The target is RimI from Actinomycetes, the enzyme that acetylates ribosomal protein S18.

Target sequence: MTFALVPFTVDRAALVAGWVRSADEADLWCSRAEHPFPAEVVAGWSTQDDVAAYLLLDAGRAVGYGEVWSDDEEDEAELARLLVAPGERGRGVGKALTRALAARAGFDDVFLRVRPDNAAALATYRAAGFADVAPELQAEWNAPQPRPYTWLRWTGTP

Starting binder, a helical miniprotein of 84 residues: MTEEEKEEFTKKVTYIFENGAYEYQKKVAEMMKEKGATVEDVEEVLQEAKERIEEKFKQYGKKVKRVKADLNDMLDSILNKHKQ

Modelled complex:
């Protein structure tokens, strides 16, 4: 498989929104409840200064979407709102997307957070090279969150 | 909606965010519609909930930037569902 990560452009927002198959998937993806998912929401995310949005292409066909959130004050990035096109699951797209975003992040410290009950995403991120942060950091970083997450850190190992 | 009803819904929206009970976003939007809430009523409820939540989370240290993004996404979702 030949994957390439390219910048997201707003003309692709309807495509990405169309990958969301239910309100439950919207909830897991980005903590929203809309279905059909609004293209303008996806487009609006990419206009934020600290958000870099990308598409993963497989031989020119968009198969994945994800964002890198940069934080210059903390000298770190977070990978966020990763989504794989519905027909592309089980092909290693999520792993490839995760690795490609981590490589593009531009910081040594790259994190992501995931709902603890999202076993599929956890498995994908761990296989991609993310490892759980220490329990004391889990507790510290979850304190301001509205819900507990599992926080993971990029190990730098493909 | 009456001021009492708006306060009741402000509490519900606040609870949903504070407890990560996001599956209830659709239900709360439907309940406000059943009470005859205008878009302006809903915007008022969401703004008040936002203010309460943001005041609480100003006191936390690391990763607070993420909290604001999550809050805004949830509020937009509730408003959009009400408009549907």
């Amino acid at each position: 498989m030949t994957f390439a990560l390219v910048p997201f452009t707003v003309d692709r927002a309807a495509l990405v929104a169309g990958w969301v198959r239910s309100a439950d998937e919207a909830d897991l993806w980005c903590s929203r409840a809309e279905h059909p998912f609004p293209a303008e929401v996806v487009a609006g995310w990419s206009t934020q200064d600290d958000v870099a949005a990308y598409l993963l292409l497989d031989a020119g066909r968009a198969v994945g979407y994800g964002e890198v959130w940069s934080d210059d004050e903390e000298d770190e990035a977070e990978l966020a709102r990763l989504l794989v096109a519905p027909g592309e699951r089980g092909r290693g797209v999520g792993k490839a997307l995760t690795r490609a975003l981590a490589a593009r992040a531009g910081f040594d410290d790259v994190f992501l957070r995931v709902r603890p009950d999202n076993a599929a995403a956890l498995a994908t991120y761990r296989a991609a090279g993310f490892a759980d942060v220490a329990p004391e950091l889990q507790a510290e970083w979850n304190a301001p969150q509205p819900r507990p997450y599992t926080w993971l850190r990029w190990t730098g190992t493909p | 909606m009456t001021e009492e009803e708006k306060e009741e819904f402000t509490k519900k929206v606040t609870y949903i965010f504070e407890n990560g009970a996001y599956e209830y976003q659709k239900k709360v939007a439907e309940m406000m519609k059943e009470k005859g809430a205008t878009v302006e009523d809903v915007e008022e409820v969401l703004q008040e909930a936002k203010e309460r939540i943001e005041e609480k989370f100003k006191q936390y240290g690391k990763k607070v930037k993420r909290v604001k993004a999550d809050l805004n996404d949830m509020l937009d979702s509730i408003l959009n569902k009400h408009k549907q």

The site on RimI combines acidic residues (Asp50, Glu76, Glu78), arginines (Arg32, Arg81, Arg113), several tryptophans and a proline-rich loop from Pro144 to Arg147. The binder meets it mainly through helix 4 and the preceding loop, supported by the region where helix 1 turns into helix 2. All structures and changes in binding described here are predictions, not measurements.

## Trial 1: Glu18Leu/Arg66Gln/Asp73Tyr

Glu18Leu/Arg66Gln/Asp73Tyr is predicted to be harmful, so the start remains the running best. Binder Glu18 hardly reaches the target, but on helix 4, Arg66 forms a salt bridge with target Glu78, as does Asp73 with target Arg32 and Arg81. Removing those charges may explain the result, although the variant cannot be placed reliably.

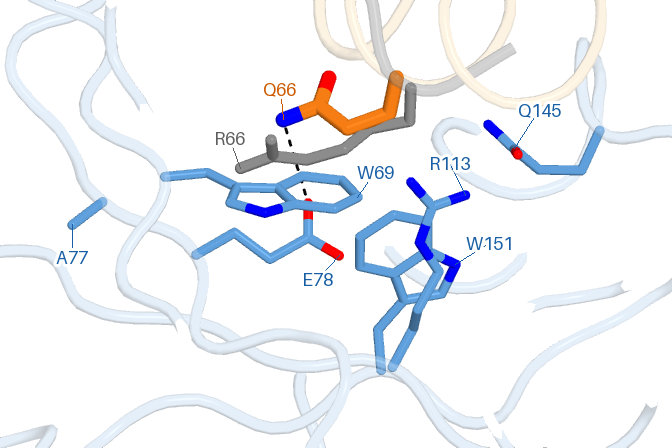
Arg66Gln near target Trp69, Glu78 and Arg113, with the old side chain gray, the new one orange and target residues blue. In every panel, a dashed line is a polar contact in that particular model; the description keeps to bonds found in a majority of the models.

## Trial 2: Lys63Arg/Ser77His

Lys63Arg/Ser77His is predicted to bind worse. The binder's loop residue Lys63 lies against target Trp141 and Trp151 and pairs with Glu76, while binder Ser77 hydrogen-bonds to target Ala33 and Glu34. Bulkier replacements may fit poorly, but there is no dependable model of their contacts.

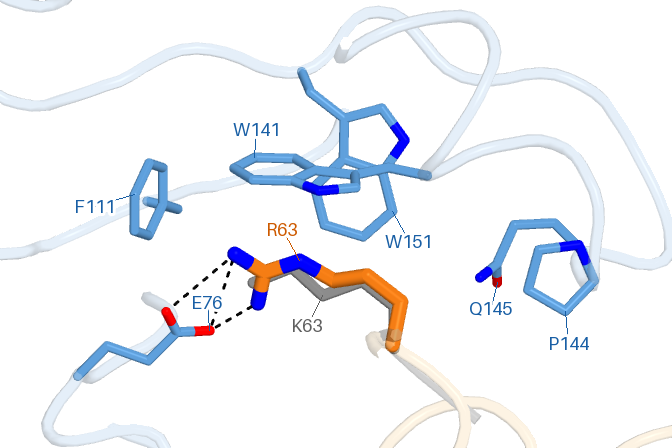
Lys63Arg beside target Glu76, Trp141 and Trp151.

## Trial 3: Tyr22Thr/Val67Ala

With Tyr22Thr/Val67Ala, the modelled interface improves greatly, and both substitutions enter the running best. On helix 2, Tyr22 rests against target Ser31, Pro146 and Arg147, whereas the smaller threonine hydrogen-bonds to target Asp27 and Arg147. Neighbouring binder Glu23 gains a salt bridge to that arginine. On helix 4, Ala67 keeps valine's contacts with target Pro144 and Gln145. Less bulk may let the binder settle better, though neither substitution can be credited alone.

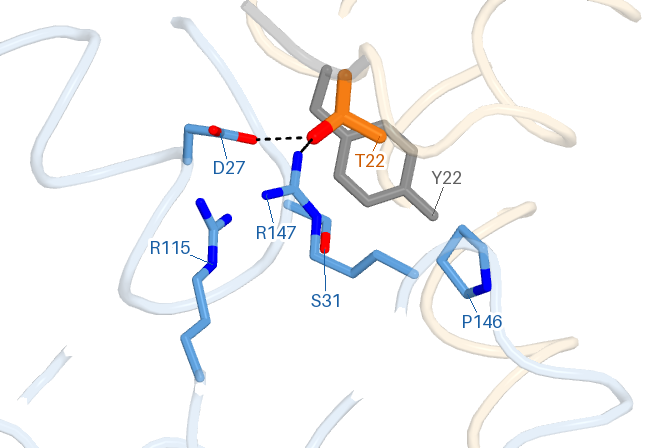
Tyr22Thr with target Asp27, Ser31, Pro146 and Arg147.

## Trial 4: Asp70His/Asp73Tyr/Asp76Trp

Asp70His/Asp73Tyr/Asp76Trp is predicted to be severely damaging. These helix 4 aspartates all form salt bridges, together engaging target Arg113, Arg81 and Arg32. No credible arrangement emerges for the variant, plausibly because bulky rings replace the negative charges that complement this basic patch.

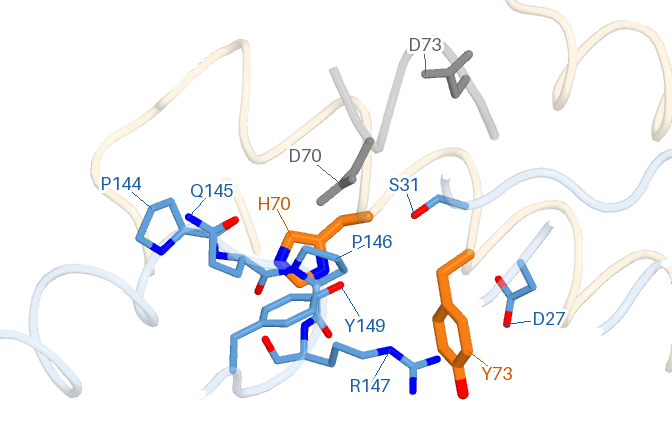
Asp73Tyr and Asp70His, laid onto the earlier design's pose, with target Ser31, Pro146 and Tyr149.

## Trial 5: Ala21Gly/Arg66Pro

The modelled interface deteriorates sharply with Ala21Gly/Arg66Pro. Binder position 21 only grazes target Arg147 either way. Pro66 makes a backbone hydrogen bond to target Arg113 but gives up arginine's salt bridge and packing. The binder shifts, and its Gly20 loses hydrogen bonds to target Pro146 and Arg147. Proline may distort helix 4, or glycine may loosen the loop.

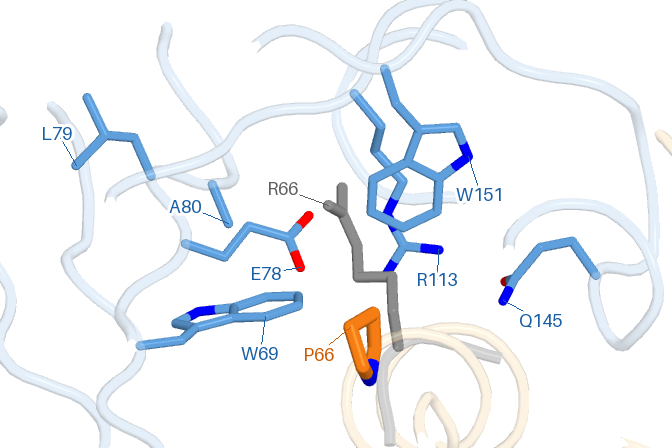
Arg66Pro near target Trp69, Glu78 and Arg113.

## Trial 6: Phe17Met/Asp70Ser

Phe17Met/Asp70Ser is predicted to bind much worse. On helix 1, methionine loses most of phenylalanine's contact with target Pro146. Binder Ser70 reduces the salt bridge with target Arg113 to a hydrogen bond and drops the bond to target Ser31. A short, neutral hydroxyl is probably a poor substitute for a carboxylate here.

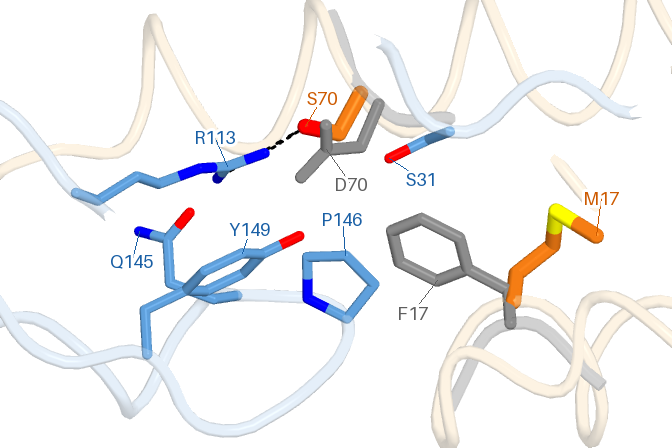
Asp70Ser and Phe17Met with target Ser31, Arg113 and Pro146.

## Trial 7: Phe57Leu/Lys65Arg/Arg66Ser

Phe57Leu/Lys65Arg/Arg66Ser is predicted to be advantageous, and all three are carried forward. Leu57, on helix 3, retains the contact with target Pro144. Binder Arg65 preserves the salt bridge to target Asp50 and also leans on target Trp69. Binder Ser66 trades the salt bridge with target Glu78 for a hydrogen bond, and its backbone bonds to target Arg113. Removing a positive charge beside that arginine may relieve repulsion, although the three effects cannot be separated.

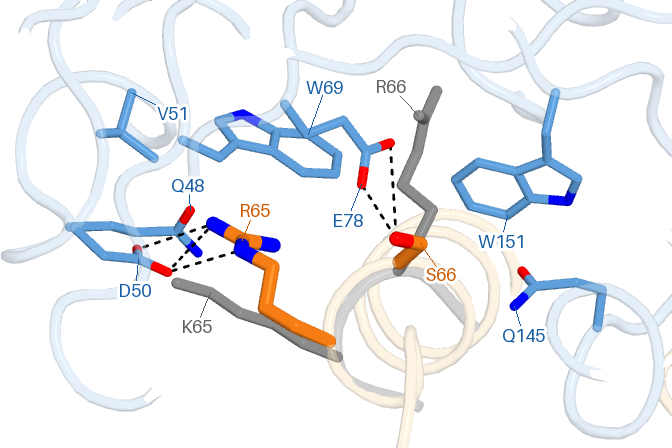
Arg66Ser and Lys65Arg beside target Asp50, Trp69 and Glu78.

## Trial 8: Lys81Leu

Lys81Leu is predicted to be helpful and joins the running best. Near the end of helix 4, lysine has no lasting target contact, whereas leucine nestles against target Ala33 and Glu34. Binder Asp76 and Ser77 already engage this loop, and binder Asn80 now packs against that glutamate too. The gain belongs to this single substitution and probably reflects the added packing.

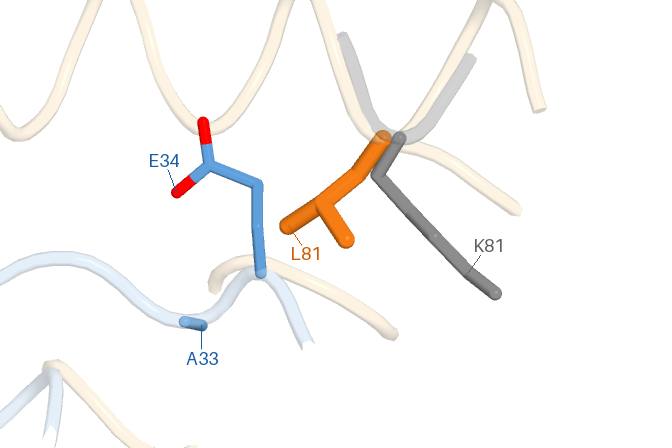
Lys81Leu next to target Ala33 and Glu34.

## Trial 9: Ser66Thr/Ala67Glu

Ser66Thr/Ala67Glu is predicted to be very harmful. Binder Thr66 still hydrogen-bonds to target Glu78, but the two positions lose their backbone bonds to target Arg113 and Gln145. Binder Asp70 also lets go of target Ser31 and Pro146. Extra bulk, or glutamate's charge against the proline-rich loop, may unseat helix 4.

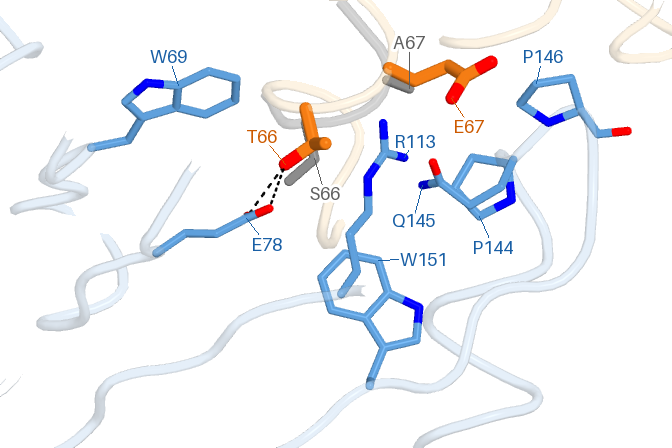
Ser66Thr and Ala67Glu with target Glu78, Arg113, Pro144 and Gln145.

## Trial 10: Ala67Trp/Ser77Asp

With Ala67Trp/Ser77Asp, the modelled interface deteriorates. Binder Trp67 still touches target Pro144 and Gln145 but lacks alanine's backbone hydrogen bond. Binder Asp77 continues to hydrogen-bond to the target, yet brings a negative charge close to target Glu34. Crowding and repulsion are both plausible costs.

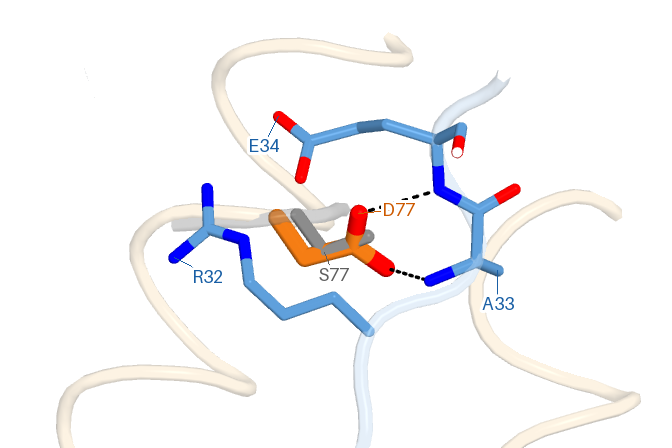
Ser77Asp beside target Arg32, Ala33 and Glu34.

## Trial 11: Leu57Val/Arg65Asp/Asp73Glu

Leu57Val/Arg65Asp/Asp73Glu is predicted to bind far worse. Its placement is too uncertain to show new contacts. Valine shortens the side chain facing target Pro144, and glutamate preserves the charge facing target Arg32 and Arg81. Arg65Asp is the likeliest problem, since it could turn attraction to target Asp50 into repulsion.

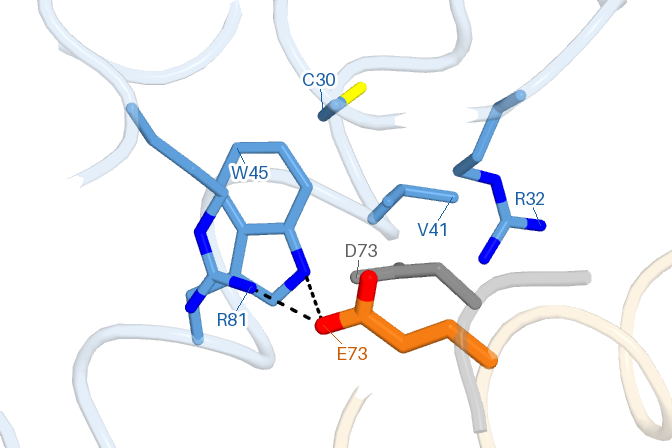
Asp73Glu near target Arg32, Trp45 and Arg81.

## Trial 12: Phe17Met

Alone, Phe17Met is predicted to be harmless but no improvement, so the running best keeps phenylalanine. Methionine again only brushes target Pro146, while binder Thr22 gains contact with target Ser31. This points to Asp70Ser as the main cost in trial 6, although the surrounding design has since changed.

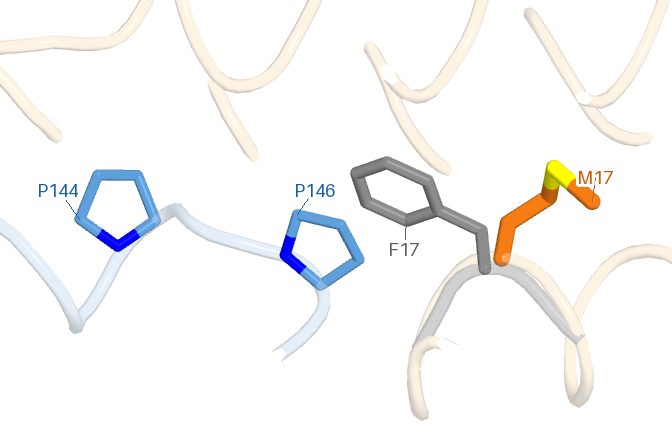
Phe17Met with target Pro144 and Pro146.

## Trial 13: Leu57Tyr/Ala67Ile/Asn80Leu

Leu57Tyr/Ala67Ile/Asn80Leu is predicted to be highly damaging. Binder Tyr57 and Ile67 still meet target Pro144, but position 67 loses its backbone bond to target Gln145. Binder Leu80 cannot reproduce asparagine's hydrogen bond to target Glu34 and merely skims the surface. Binder Asp70 again releases target Ser31. The added bulk apparently fails to repay these polar losses.

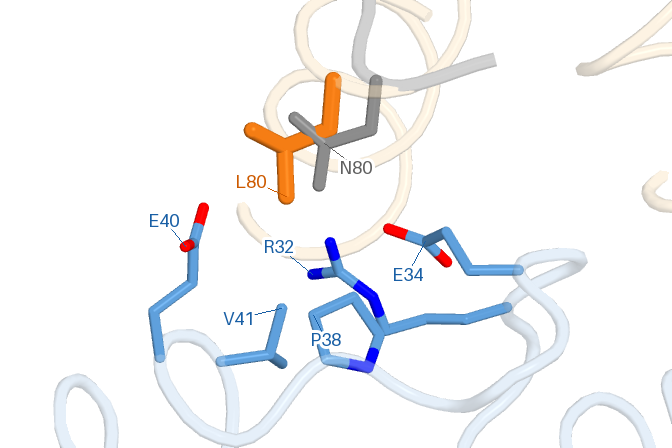
Asn80Leu near target Arg32, Glu34, Pro38 and Val41.

## Trial 14: Phe17Thr/Arg65Ile/Asp73Glu

Phe17Thr/Arg65Ile/Asp73Glu is predicted to be tolerated, roughly matching the running best without replacing it. Binder Glu73 retains aspartate's salt bridges and its hydrogen bond to target Trp45. Binder Thr17 scarcely reaches target Pro146, and binder Ile65 exchanges target Asp50 and Trp69 for contact with Asp71. The salt bridge at position 65 thus seems dispensable, and Asp73Glu is unlikely to explain trial 11.

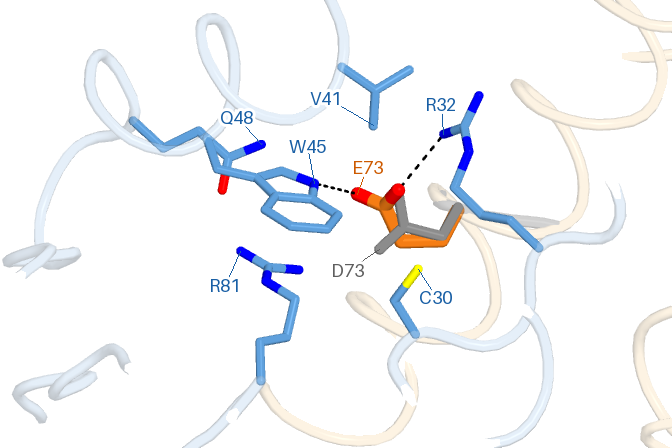
Asp73Glu with target Arg32, Trp45, Gln48 and Arg81.

## Trial 15: Asp73Phe

Asp73Phe is predicted to bind worse. The ring lies against target Cys30, Arg32, Trp69 and Arg81, but aspartate's salt bridges and its hydrogen bond to target Trp45 disappear. Since glutamate appears acceptable here, a carboxylate probably matters more than nonpolar packing.

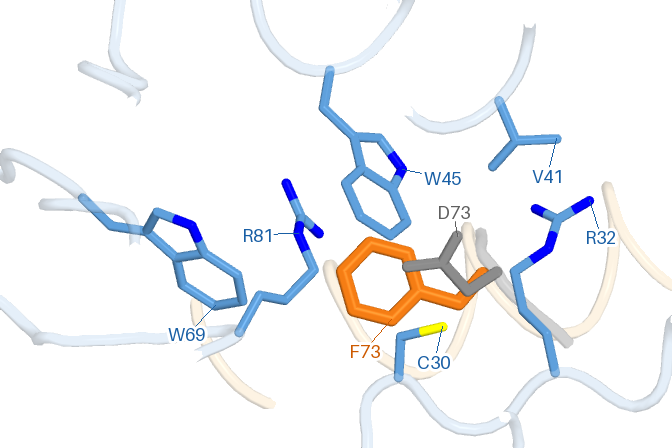
Asp73Phe among target Cys30, Arg32, Trp45, Trp69 and Arg81.

## Trial 16: Tyr60Leu/Arg65Ala/Ser77Asn

The modelled interface deteriorates greatly with Tyr60Leu/Arg65Ala/Ser77Asn. In the binder's loop, Leu60 keeps tyrosine's contacts with target Ala143 and Pro144. Binder Ala65 loses target Asp50 and Trp69, and binder Asn77 touches target Glu34 without serine's hydrogen bonds. Because trial 14 tolerates losing Arg65, those missing hydrogen bonds may matter more, but no substitution is isolated.

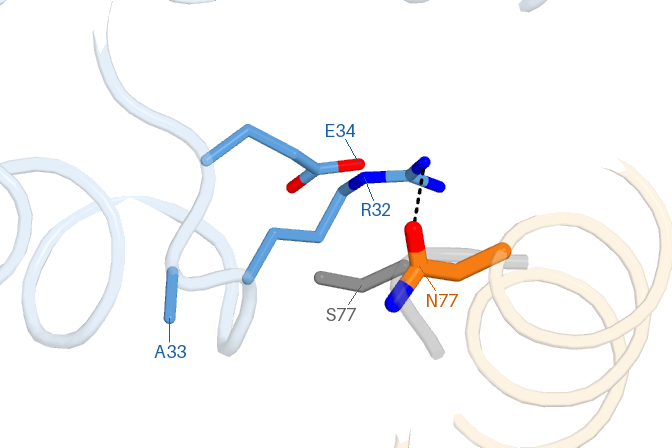
Ser77Asn beside target Arg32, Ala33 and Glu34.

## The overall best and what the target wants

The overall best is the trial 8 design, carrying Tyr22Thr/Phe57Leu/Lys65Arg/Arg66Ser/Val67Ala/Lys81Leu. It is predicted to bind far better than the start, and its interface is modelled with confidence.

Final sequence: MTEEEKEEFTKKVTYIFENGATEYQKKVAEMMKEKGATVEDVEEVLQEAKERIEEKLKQYGKKVRSAKADLNDMLDSILNLHKQ

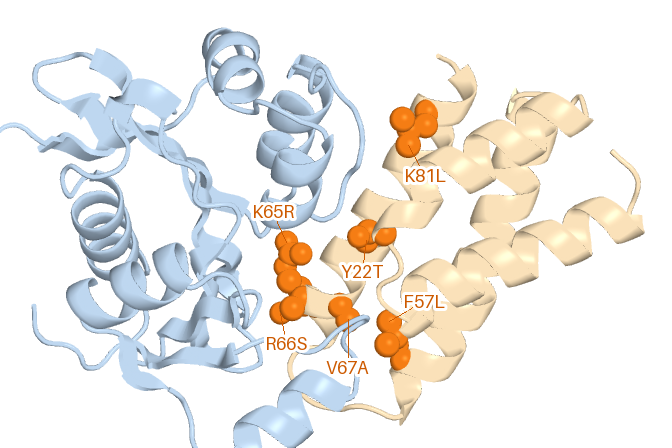
The whole final complex, with the target pale blue, the binder pale orange and side chains that differ from the start as orange spheres.

The predictions favor a binder whose helix 4 presents acids to the target's arginines: Asp70 for target Arg113, and aspartate or glutamate at 73 for target Arg32 and Arg81, supported by binder Asp76. They also favor small residues close to the target, namely binder Thr22, Ser66, Ala67 and Ser77, although that evidence comes from combined substitutions. Binder Asn80 and Leu81 supply hydrogen bonding and packing around target Glu34, and binder Lys63 suits target Glu76 and the nearby tryptophans.

Binder positions 17 and 65 appear more permissive. The changes to avoid, as modelled, are rings or neutral groups replacing the helix 4 acids, negative charge facing target Asp50 or Glu34, proline at binder position 66, and added bulk at 67 or 77.